# Reading an antibody interface, one change at a time

The target is an IraD/Gp25-like domain-containing protein from Bacteria, and the sequence shown may be one domain of it.

Target sequence: MDSARVYGRGMAFPPRVGADGRIAWSEGEPNVREAIRIVLSTEPGERLRLPAFGAGLRRFLFEPNTLATHTLIRQTIAEALKRWEPRIQVEAVEVQVDEADAESALATITYRLVATQVQERVSLRVGVSA

Starting antibody Fv, with H: for the heavy chain and L: for the light, each numbered sequentially: VH: DVQLQESGPSLVKPSQTLSLTCSVTGDLVSLEAWSWIRKFPGNRLEYMGYVDISGNPYYNPSLKSRISITRDTSKNQYYLDLNSVTTEDTATYYCANHLLSYWGQGTLVTVSA VL: DIVLTQSPATLSVTPGNSVSLSCRASQSVGRNLHWYQQKSHESPRLLIKFADELASGIPSRFSGSGSGTDFTLSINSVETEDFGMYFCQQGLHPHSTFGGGTKLEIK

Co-folded model of the target and the binder:
Amino acid sequence: MDSARVYGRGMAFPPRVGADGRIAWSEGEPNVREAIRIVLSTEPGERLRLPAFGAGLRRFLFEPNTLATHTLIRQTIAEALKRWEPRIQVEAVEVQVDEADAESALATITYRLVATQVQERVSLRVGVSA
Amino acid sequence: DVQLQESGPSLVKPSQTLSLTCSVTGDLVSLEAWSWIRKFPGNRLEYMGYVDISGNPYYNPSLKSRISITRDTSKNQYYLDLNSVTTEDTATYYCANHLLSYWGQGTLVTVSA
Amino acid sequence: DIVLTQSPATLSVTPGNSVSLSCRASQSVGRNLHWYQQKSHESPRLLIKFADELASGIPSRFSGSGSGTDFTLSINSVETEDFGMYFCQQGLHPHSTFGGGTKLEIK
């Protein structure tokens, strides 16, 4: 089975120009996880051709590692993935203090692949102030 | 702490709509998917459906024609409506988060004439 | 629907002994299988998520194993508070299904 038929087609990530001068499409299940990490690691304005792209999680670097900050991080992640990753449905975003690093919050995203309904998880660290 | 509490009638007549509310404290309804599960007499559990972070519902196919799950993010609540109930819908109804790691205490709903 | 068959239906054990409960899926669920305990008059309680991950606050005497179609919940040195019903669940919502349960009771 062609992976693109199962997971649908999305914009290549990072956006690429193919040999014919057109934007290349990315495909497959491993690409979806990679795309999520790139959305969440990108600040708006970093992509000249797509300046609105990204989640902007570095804005939290000077915020305290509190429940109020965690709620804003959860909202920011959910909104960014809804906007930039249509191949998934976000089902939960959990944020907690990283027990190994008080200057990090650990975000765990539970999502479902639209094409297969398979549930997946991904985690990342968000820099904050201790 | 995340806490969930079911509320609604304990007795519903056949052919009516069963309507339940889940009140959530300690988390925001807008930031997770939320589920309804029921337990029949005899210890059989049935997953009924959920509403996702965007407010879109997804239903167990066995209930699809009768079930509605909705939410109100301003009240931090989500809801179950089950239409055209029969005595076979008598069960304990639970609300729970998507991962089923937080459960309400459950509410027994009896469908009887 | 994916059918989850739990065995045995009832398991009698003397406190202090160890037990294993079985859950078999009619088709592969990968590692998307979860275990719950339900005592009389209580709500279900998540014990094990994703086949072998211990849920928060659950004693280490509980453990899970398996993948695909065959899964096991193990309880080392059963304590009196462990008696009750145990359910497995495959988490492919909204097509999620539960097993019929295993009752753990005092011998």

Every structure and every verdict on binding below is computed from predicted structures; nothing was measured in a laboratory.

## CDR-H1, CDR-L2 and the tip of CDR-H3

The incumbent, meaning the best design so far, is the starting antibody. Does the H:D27E/H:L31S/L:F50P/L:L92V variant still hold onto the target as well as before? No, it is predicted to hold on less well, and the incumbent stays. In the incumbent, H:Asp27 forms a salt bridge with target Arg74, H:Leu31 lies against Arg74 and Gln75, and L:Phe50 covers Gln119 and Arg121. L:Leu92 has only slight contact with Gln117. The variant has no confidently predicted pose, so its new contacts can't be read. Serine offers less greasy surface than leucine, which may contribute, but the four changes can't be separated.

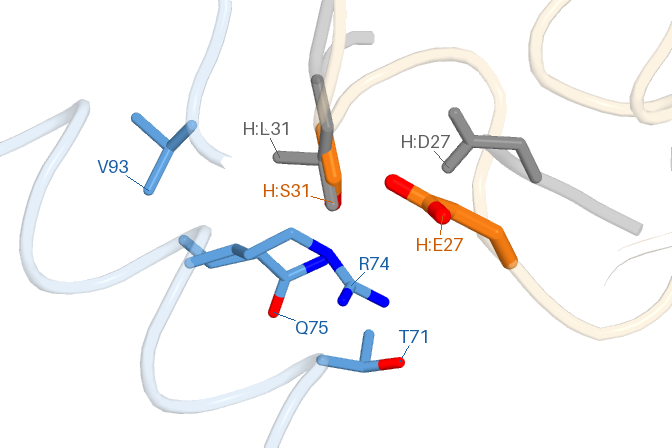
Close-up of H:L31S and H:D27E, with old side chains gray, new ones orange, and target Thr71, Arg74, Gln75 and Val93 blue. Only one of the repeated predictions is pictured each time, with dashes for its possible hydrogen bonds; some don't hold up in repeat predictions, and the text doesn't count them.

How does H:L31M/H:S54R/H:L99K/L:F50I change affinity for the target? It probably lowers it, so nothing is carried forward. H:Leu31 and L:Phe50 lose the roles just described, H:Leu99 gives up its packing on target Thr110, and H:Ser54 had only brushed Lys82. Arginine at H:54 would bring positive charge towards that lysine, a plausible cost. The model is unsure where this variant sits, so that remains a guess.

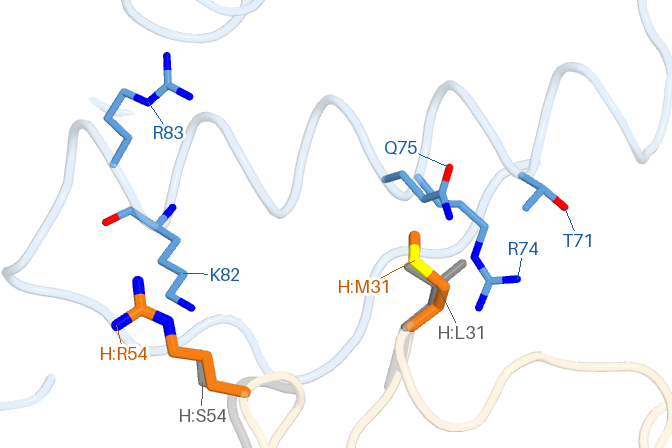
H:S54R and H:L31M laid onto the earlier design's pose, with target Thr71, Arg74, Gln75, Lys82 and Arg83.

Is binding to the target enhanced by the H:L99F/L:F50N variant? No, the prediction is that it is diminished, and the incumbent holds. Phenylalanine at H:99 is still hydrophobic but bulkier than the leucine that packs on target Thr110. At L:50, asparagine replaces an aromatic ring resting on Gln119 and Arg121 with a small polar group. Either could hurt; with no dependable pose, the contacts don't say which.

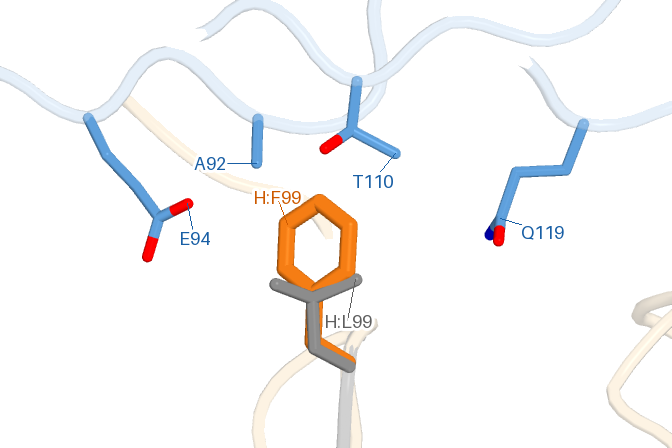
H:L99F laid onto the earlier design's pose, with target Ala92, Glu94, Thr110 and Gln119.

## CDR-H2 and its neighbors

Does the H:Y50K/H:S54W/H:H98R/L:H93E variant still hold onto the target as well as before? No, less well, by the model's reckoning, and the incumbent is unchanged. It is giving up H:Tyr50, which hydrogen-bonds to target Glu91 and Arg112, and H:His98, which hydrogen-bonds to Glu91 and Gln119. H:Ser54 and L:His93 make only marginal contacts. Lysine at H:50 might suit Glu91 but not Arg112, another positive charge. The variant's own contacts are too uncertain to test that.

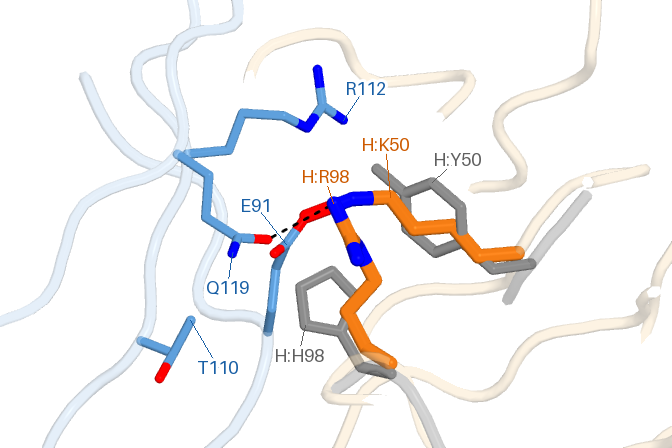
Close-up of H:H98R and H:Y50K, with target Glu91, Thr110, Arg112 and Gln119.

How does H:A33V/H:D52N/H:S54T/L:E53M change affinity for the target? It is predicted to lower it, so the incumbent stays. L:Glu53 pairs with target Arg121 in a salt bridge, and uncharged methionine can't replace that, a likely part of the loss. H:Ala33 shares a backbone-to-backbone hydrogen bond with Glu91 and packs on it, while H:Asp52 and H:Ser54 contribute little contact, near Gln89 and Lys82. No trustworthy placement emerges to divide the blame.

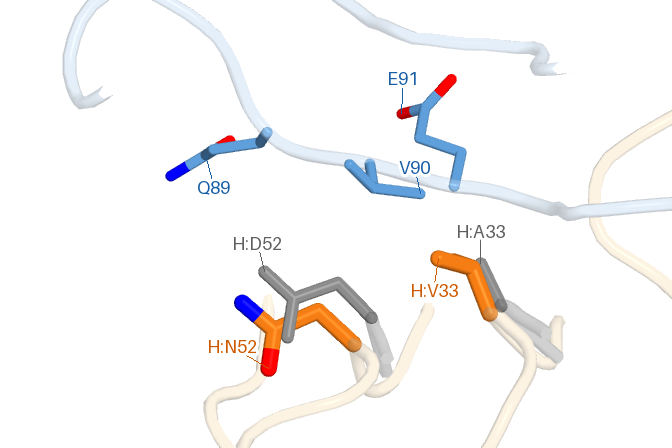
H:A33V and H:D52N laid onto the earlier design's pose, with target Gln89, Val90 and Glu91.

Is binding to the target enhanced by the H:A33D/H:D52V/H:Y58R/L:E53L variant? No, it is expected to be diminished, and nothing carries over. Leucine at L:53, like methionine, has no charge to offer target Arg121. Aspartate at H:33 would sit by Glu91, an acid beside an acid, and H:Tyr58 gives up a hydrogen bond to Gln89. These are inferences, since the model doesn't commit to a pose.

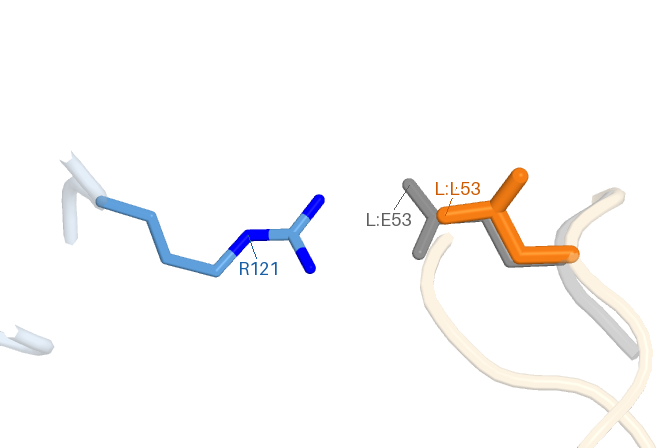
L:E53L laid onto the earlier design's pose, with target Arg121.

Does the H:L31K/H:I53P/H:S54Y/L:F50K variant still hold onto the target as well as before? No, the model expects a weaker hold, and the incumbent remains. H:Ile53 packs on target Val90, Glu91 and Ala92, and proline is a smaller, stiffer substitute. The two lysines replace hydrophobic side chains that lie against Arg74 and Arg121, so like charges may repel. Again the pose is too doubtful to show which change matters most.

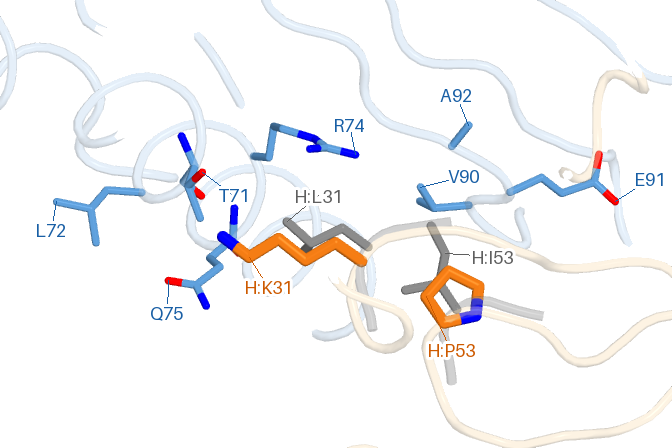
H:L31K and H:I53P laid onto the earlier design's pose, with target Thr71, Leu72, Arg74, Gln75, Val90, Glu91 and Ala92.

How does H:L99Y/L:E53S change affinity for the target? It probably lowers it, leaving the incumbent in place. Serine at L:53 can't form the salt bridge that glutamate makes with target Arg121, which probably counts. Tyrosine at H:99 is larger and more polar than the leucine packed on Thr110. With no settled pose, its share of the loss stays unknown.

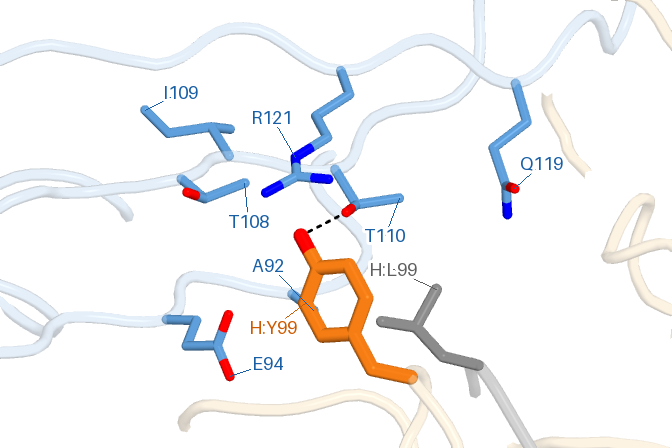
Close-up of H:L99Y, with target Ala92, Glu94, Thr108, Ile109, Thr110, Gln119 and Arg121.

## CDR-L3 and the acid at H:54

Is binding to the target enhanced by the H:S54D/L:P94R variant? Yes, and the predicted gain is large: both changes are carried forward in a new incumbent. H:Asp54 now forms a salt bridge with target Lys82, where serine made almost no contact. L:Arg94 replaces a proline that touched nothing steadily; it hydrogen-bonds to Gln89 and Gln117 and packs on Arg112, despite the like charge there. Elsewhere, H:Glu32 gains a salt bridge with Arg74 and L:Asn32 a hydrogen bond to Gln119, while H:Tyr50 loses its bond to Arg112. Opposite charges at H:54 likely help, but the two changes arrive together and share the credit.

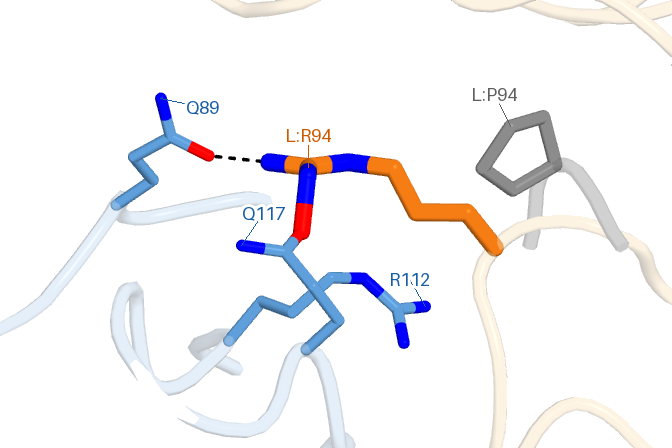
Close-up of L:P94R, with target Gln89, Arg112 and Gln117.

Does the L:G91S/L:L92Y variant still hold onto the target as well as before? Just about as well, the model predicts, so the incumbent is kept. L:Ser91 adds a hydrogen bond to target Gln119 and a backbone one to Arg112, where glycine had little contact. L:Tyr92 keeps what L:Leu92 had: packing on Val118 and backbone hydrogen bonds to Arg112 and Gln119. The contacts don't explain why the additions bring no clear gain.

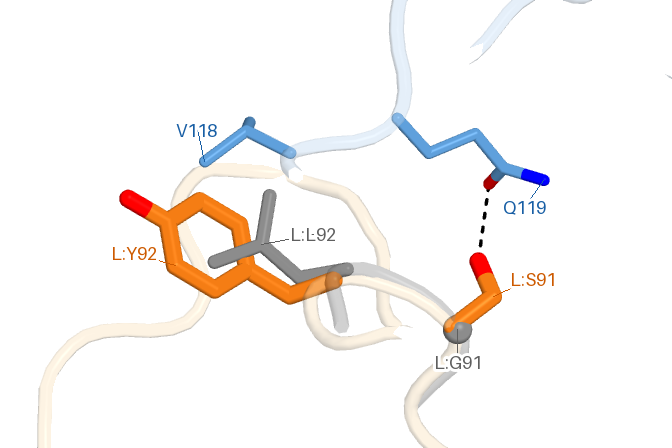
Close-up of L:L92Y and L:G91S, with target Val118 and Gln119.

How does H:L28N/L:E53K/L:G91L/L:R94E change affinity for the target? It probably lowers it, and by a wide margin, so the incumbent stands. Lysine at L:53 puts a positive charge where glutamate had paired with target Arg121, a likely penalty. L:Arg94 loses its hydrogen bonds to Gln89 and Gln117, while H:Leu28 and L:Gly91 had made only light contact. The pose is not credible enough to apportion the damage.

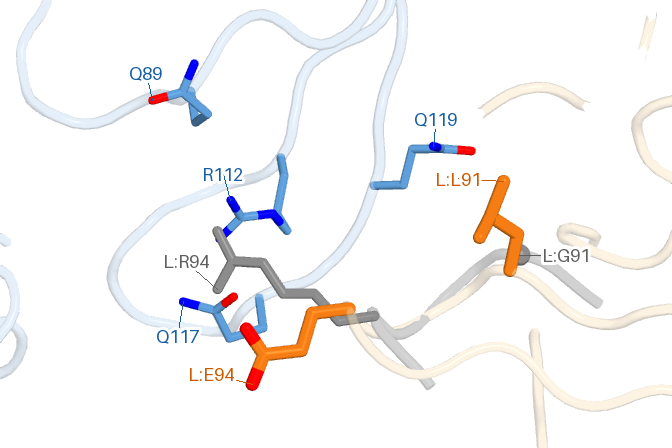
Close-up of L:R94E and L:G91L, with target Gln89, Arg112, Gln117 and Gln119.

Is binding to the target enhanced by the L:F50L/L:L92S variant? No, it is predicted to be diminished, and neither change is kept. Here the contacts can be read. L:Leu50 still packs on target Arg121, but the nearby salt bridge from L:Glu53 to that arginine is gone. L:Ser92 keeps the backbone hydrogen bonds to Arg112 and Gln119 yet loses the packing on Val118, as might be expected of a small polar side chain.

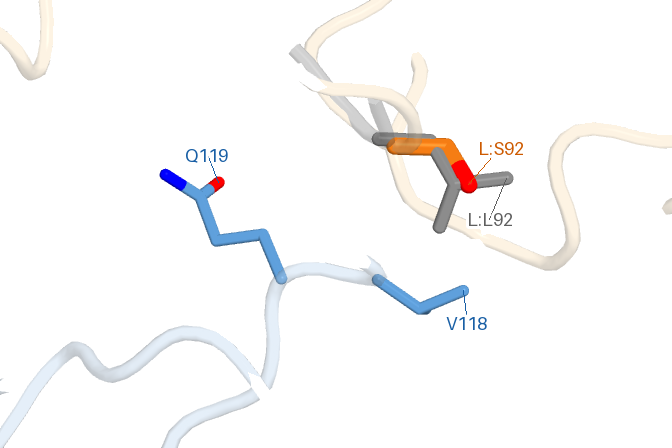
Close-up of L:L92S, with target Val118 and Gln119.

Does the H:I53L/L:G91S/L:L92Y/L:H93R variant still hold onto the target as well as before? Yes, and better, according to the prediction; all four changes join the new incumbent. L:Arg93 hydrogen-bonds to the backbone of target Thr116, where histidine had only loose contacts. H:Leu53 packs on Val90 and Glu91 just as isoleucine did. L:Ser91 and L:Tyr92 make the contacts they made as a pair, when they brought no clear gain. That points towards L:Arg93, possibly with H:Leu53, though no round tests either alone. L:Arg94 gives up its bond to Gln117.

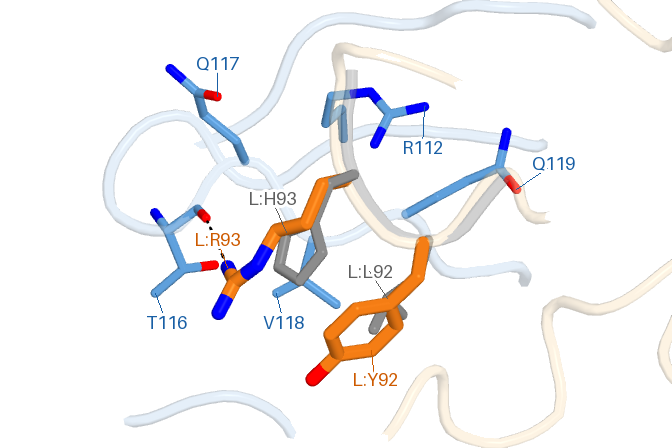
Close-up of L:L92Y and L:H93R, with target Arg112, Thr116, Gln117, Val118 and Gln119.

## CDR-H3 and CDR-L3 together

How does H:L99Y/L:R93T change affinity for the target? It probably lowers it, so the incumbent stays. H:Tyr99 keeps the packing on target Ala92, Glu94 and Thr110 and even adds hydrogen bonds to Glu94 and Thr110. Against that, L:Thr93 is too short to keep arginine's bond to the Thr116 backbone, and L:Asn32 loses its bond to the Gln119 side chain. The lost reach at L:93 is a plausible cause, but H:L99Y isn't cleared.

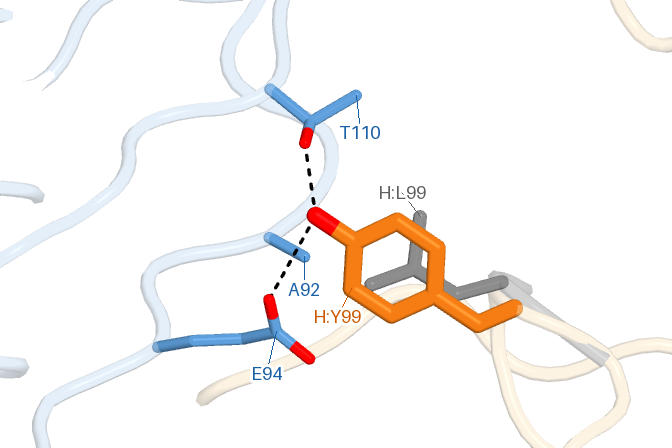
Close-up of H:L99Y, with target Ala92, Glu94 and Thr110.

Is binding to the target enhanced by the H:Y58T/L:S91K/L:Y92L/L:R93Q variant? No, the model has it diminished, and the incumbent is untouched. H:Thr58 loses tyrosine's hydrogen bond to target Gln89, L:Lys91 loses serine's bond to Gln119, and L:Gln93 loses the bond to the Thr116 backbone. L:Leu92 keeps all of tyrosine's listed contacts. L:Arg94 regains a bond to Gln117, which evidently doesn't compensate. Several losses coincide, so none can be singled out.

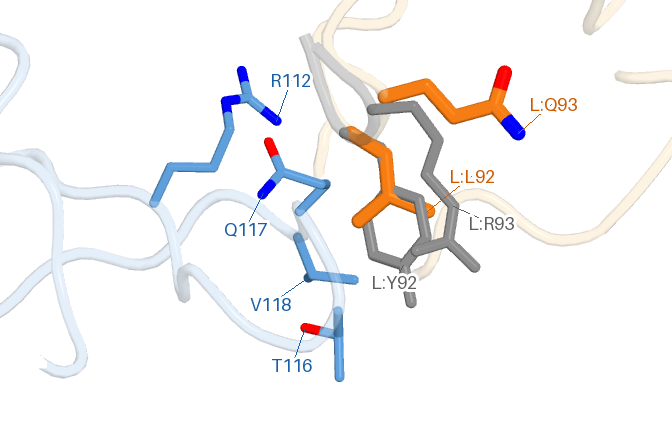
Close-up of L:Y92L and L:R93Q, with target Arg112, Thr116, Gln117 and Val118.

## The whole interface

The overall best is the incumbent carrying H:I53L/H:S54D/L:G91S/L:L92Y/L:H93R/L:P94R, predicted to bind far better than the starting antibody.

Final antibody Fv: VH: DVQLQESGPSLVKPSQTLSLTCSVTGDLVSLEAWSWIRKFPGNRLEYMGYVDLDGNPYYNPSLKSRISITRDTSKNQYYLDLNSVTTEDTATYYCANHLLSYWGQGTLVTVSA VL: DIVLTQSPATLSVTPGNSVSLSCRASQSVGRNLHWYQQKSHESPRLLIKFADELASGIPSRFSGSGSGTDFTLSINSVETEDFGMYFCQQSYRRHSTFGGGTKLEIK

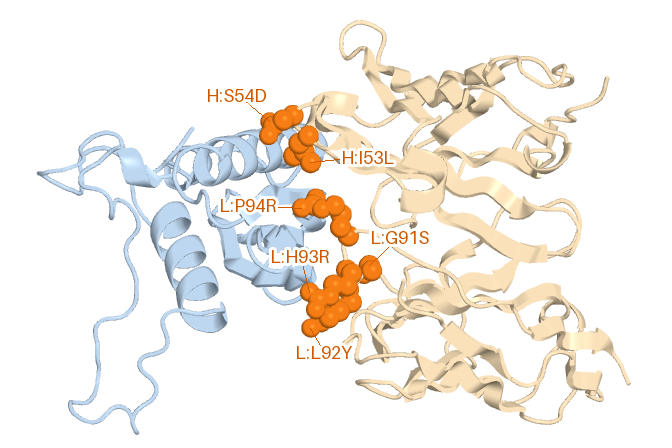
The whole final complex, target pale blue and binder pale orange, with side chains that differ from the start as orange spheres.

What does this target want from a binder? On the heavy chain, the predictions favor acids facing its basic residues: H:Asp27 and H:Glu32 towards Arg74, and H:Asp54 towards Lys82. They also favor leucine at H:31 and H:99, and isoleucine or leucine at H:53 over Val90 and Glu91. H:Tyr50, H:Tyr58 and H:His98 supply hydrogen bonds, and small H:Ala33 lets the backbone meet Glu91. Replacements at these positions, apart from H:I53L, fared worse, but always in company, so each preference is tentative.

On the light chain, the predictions favor glutamate at L:53 and phenylalanine at L:50, both against Arg121. No substitute tried at either did well, again only in combinations. L:Asn32 and L:Ser91 serve Gln119, L:Tyr92 covers Val118, and long, basic L:Arg93 and L:Arg94 reach the Thr116 backbone and Gln89.

What is best avoided? Probably adding positive charge beside Lys82 or Arg121, removing the acid at L:53, and shortening L:93. Charge alone isn't a complete guide, though: L:Arg94 sits close to Arg112 in the best design.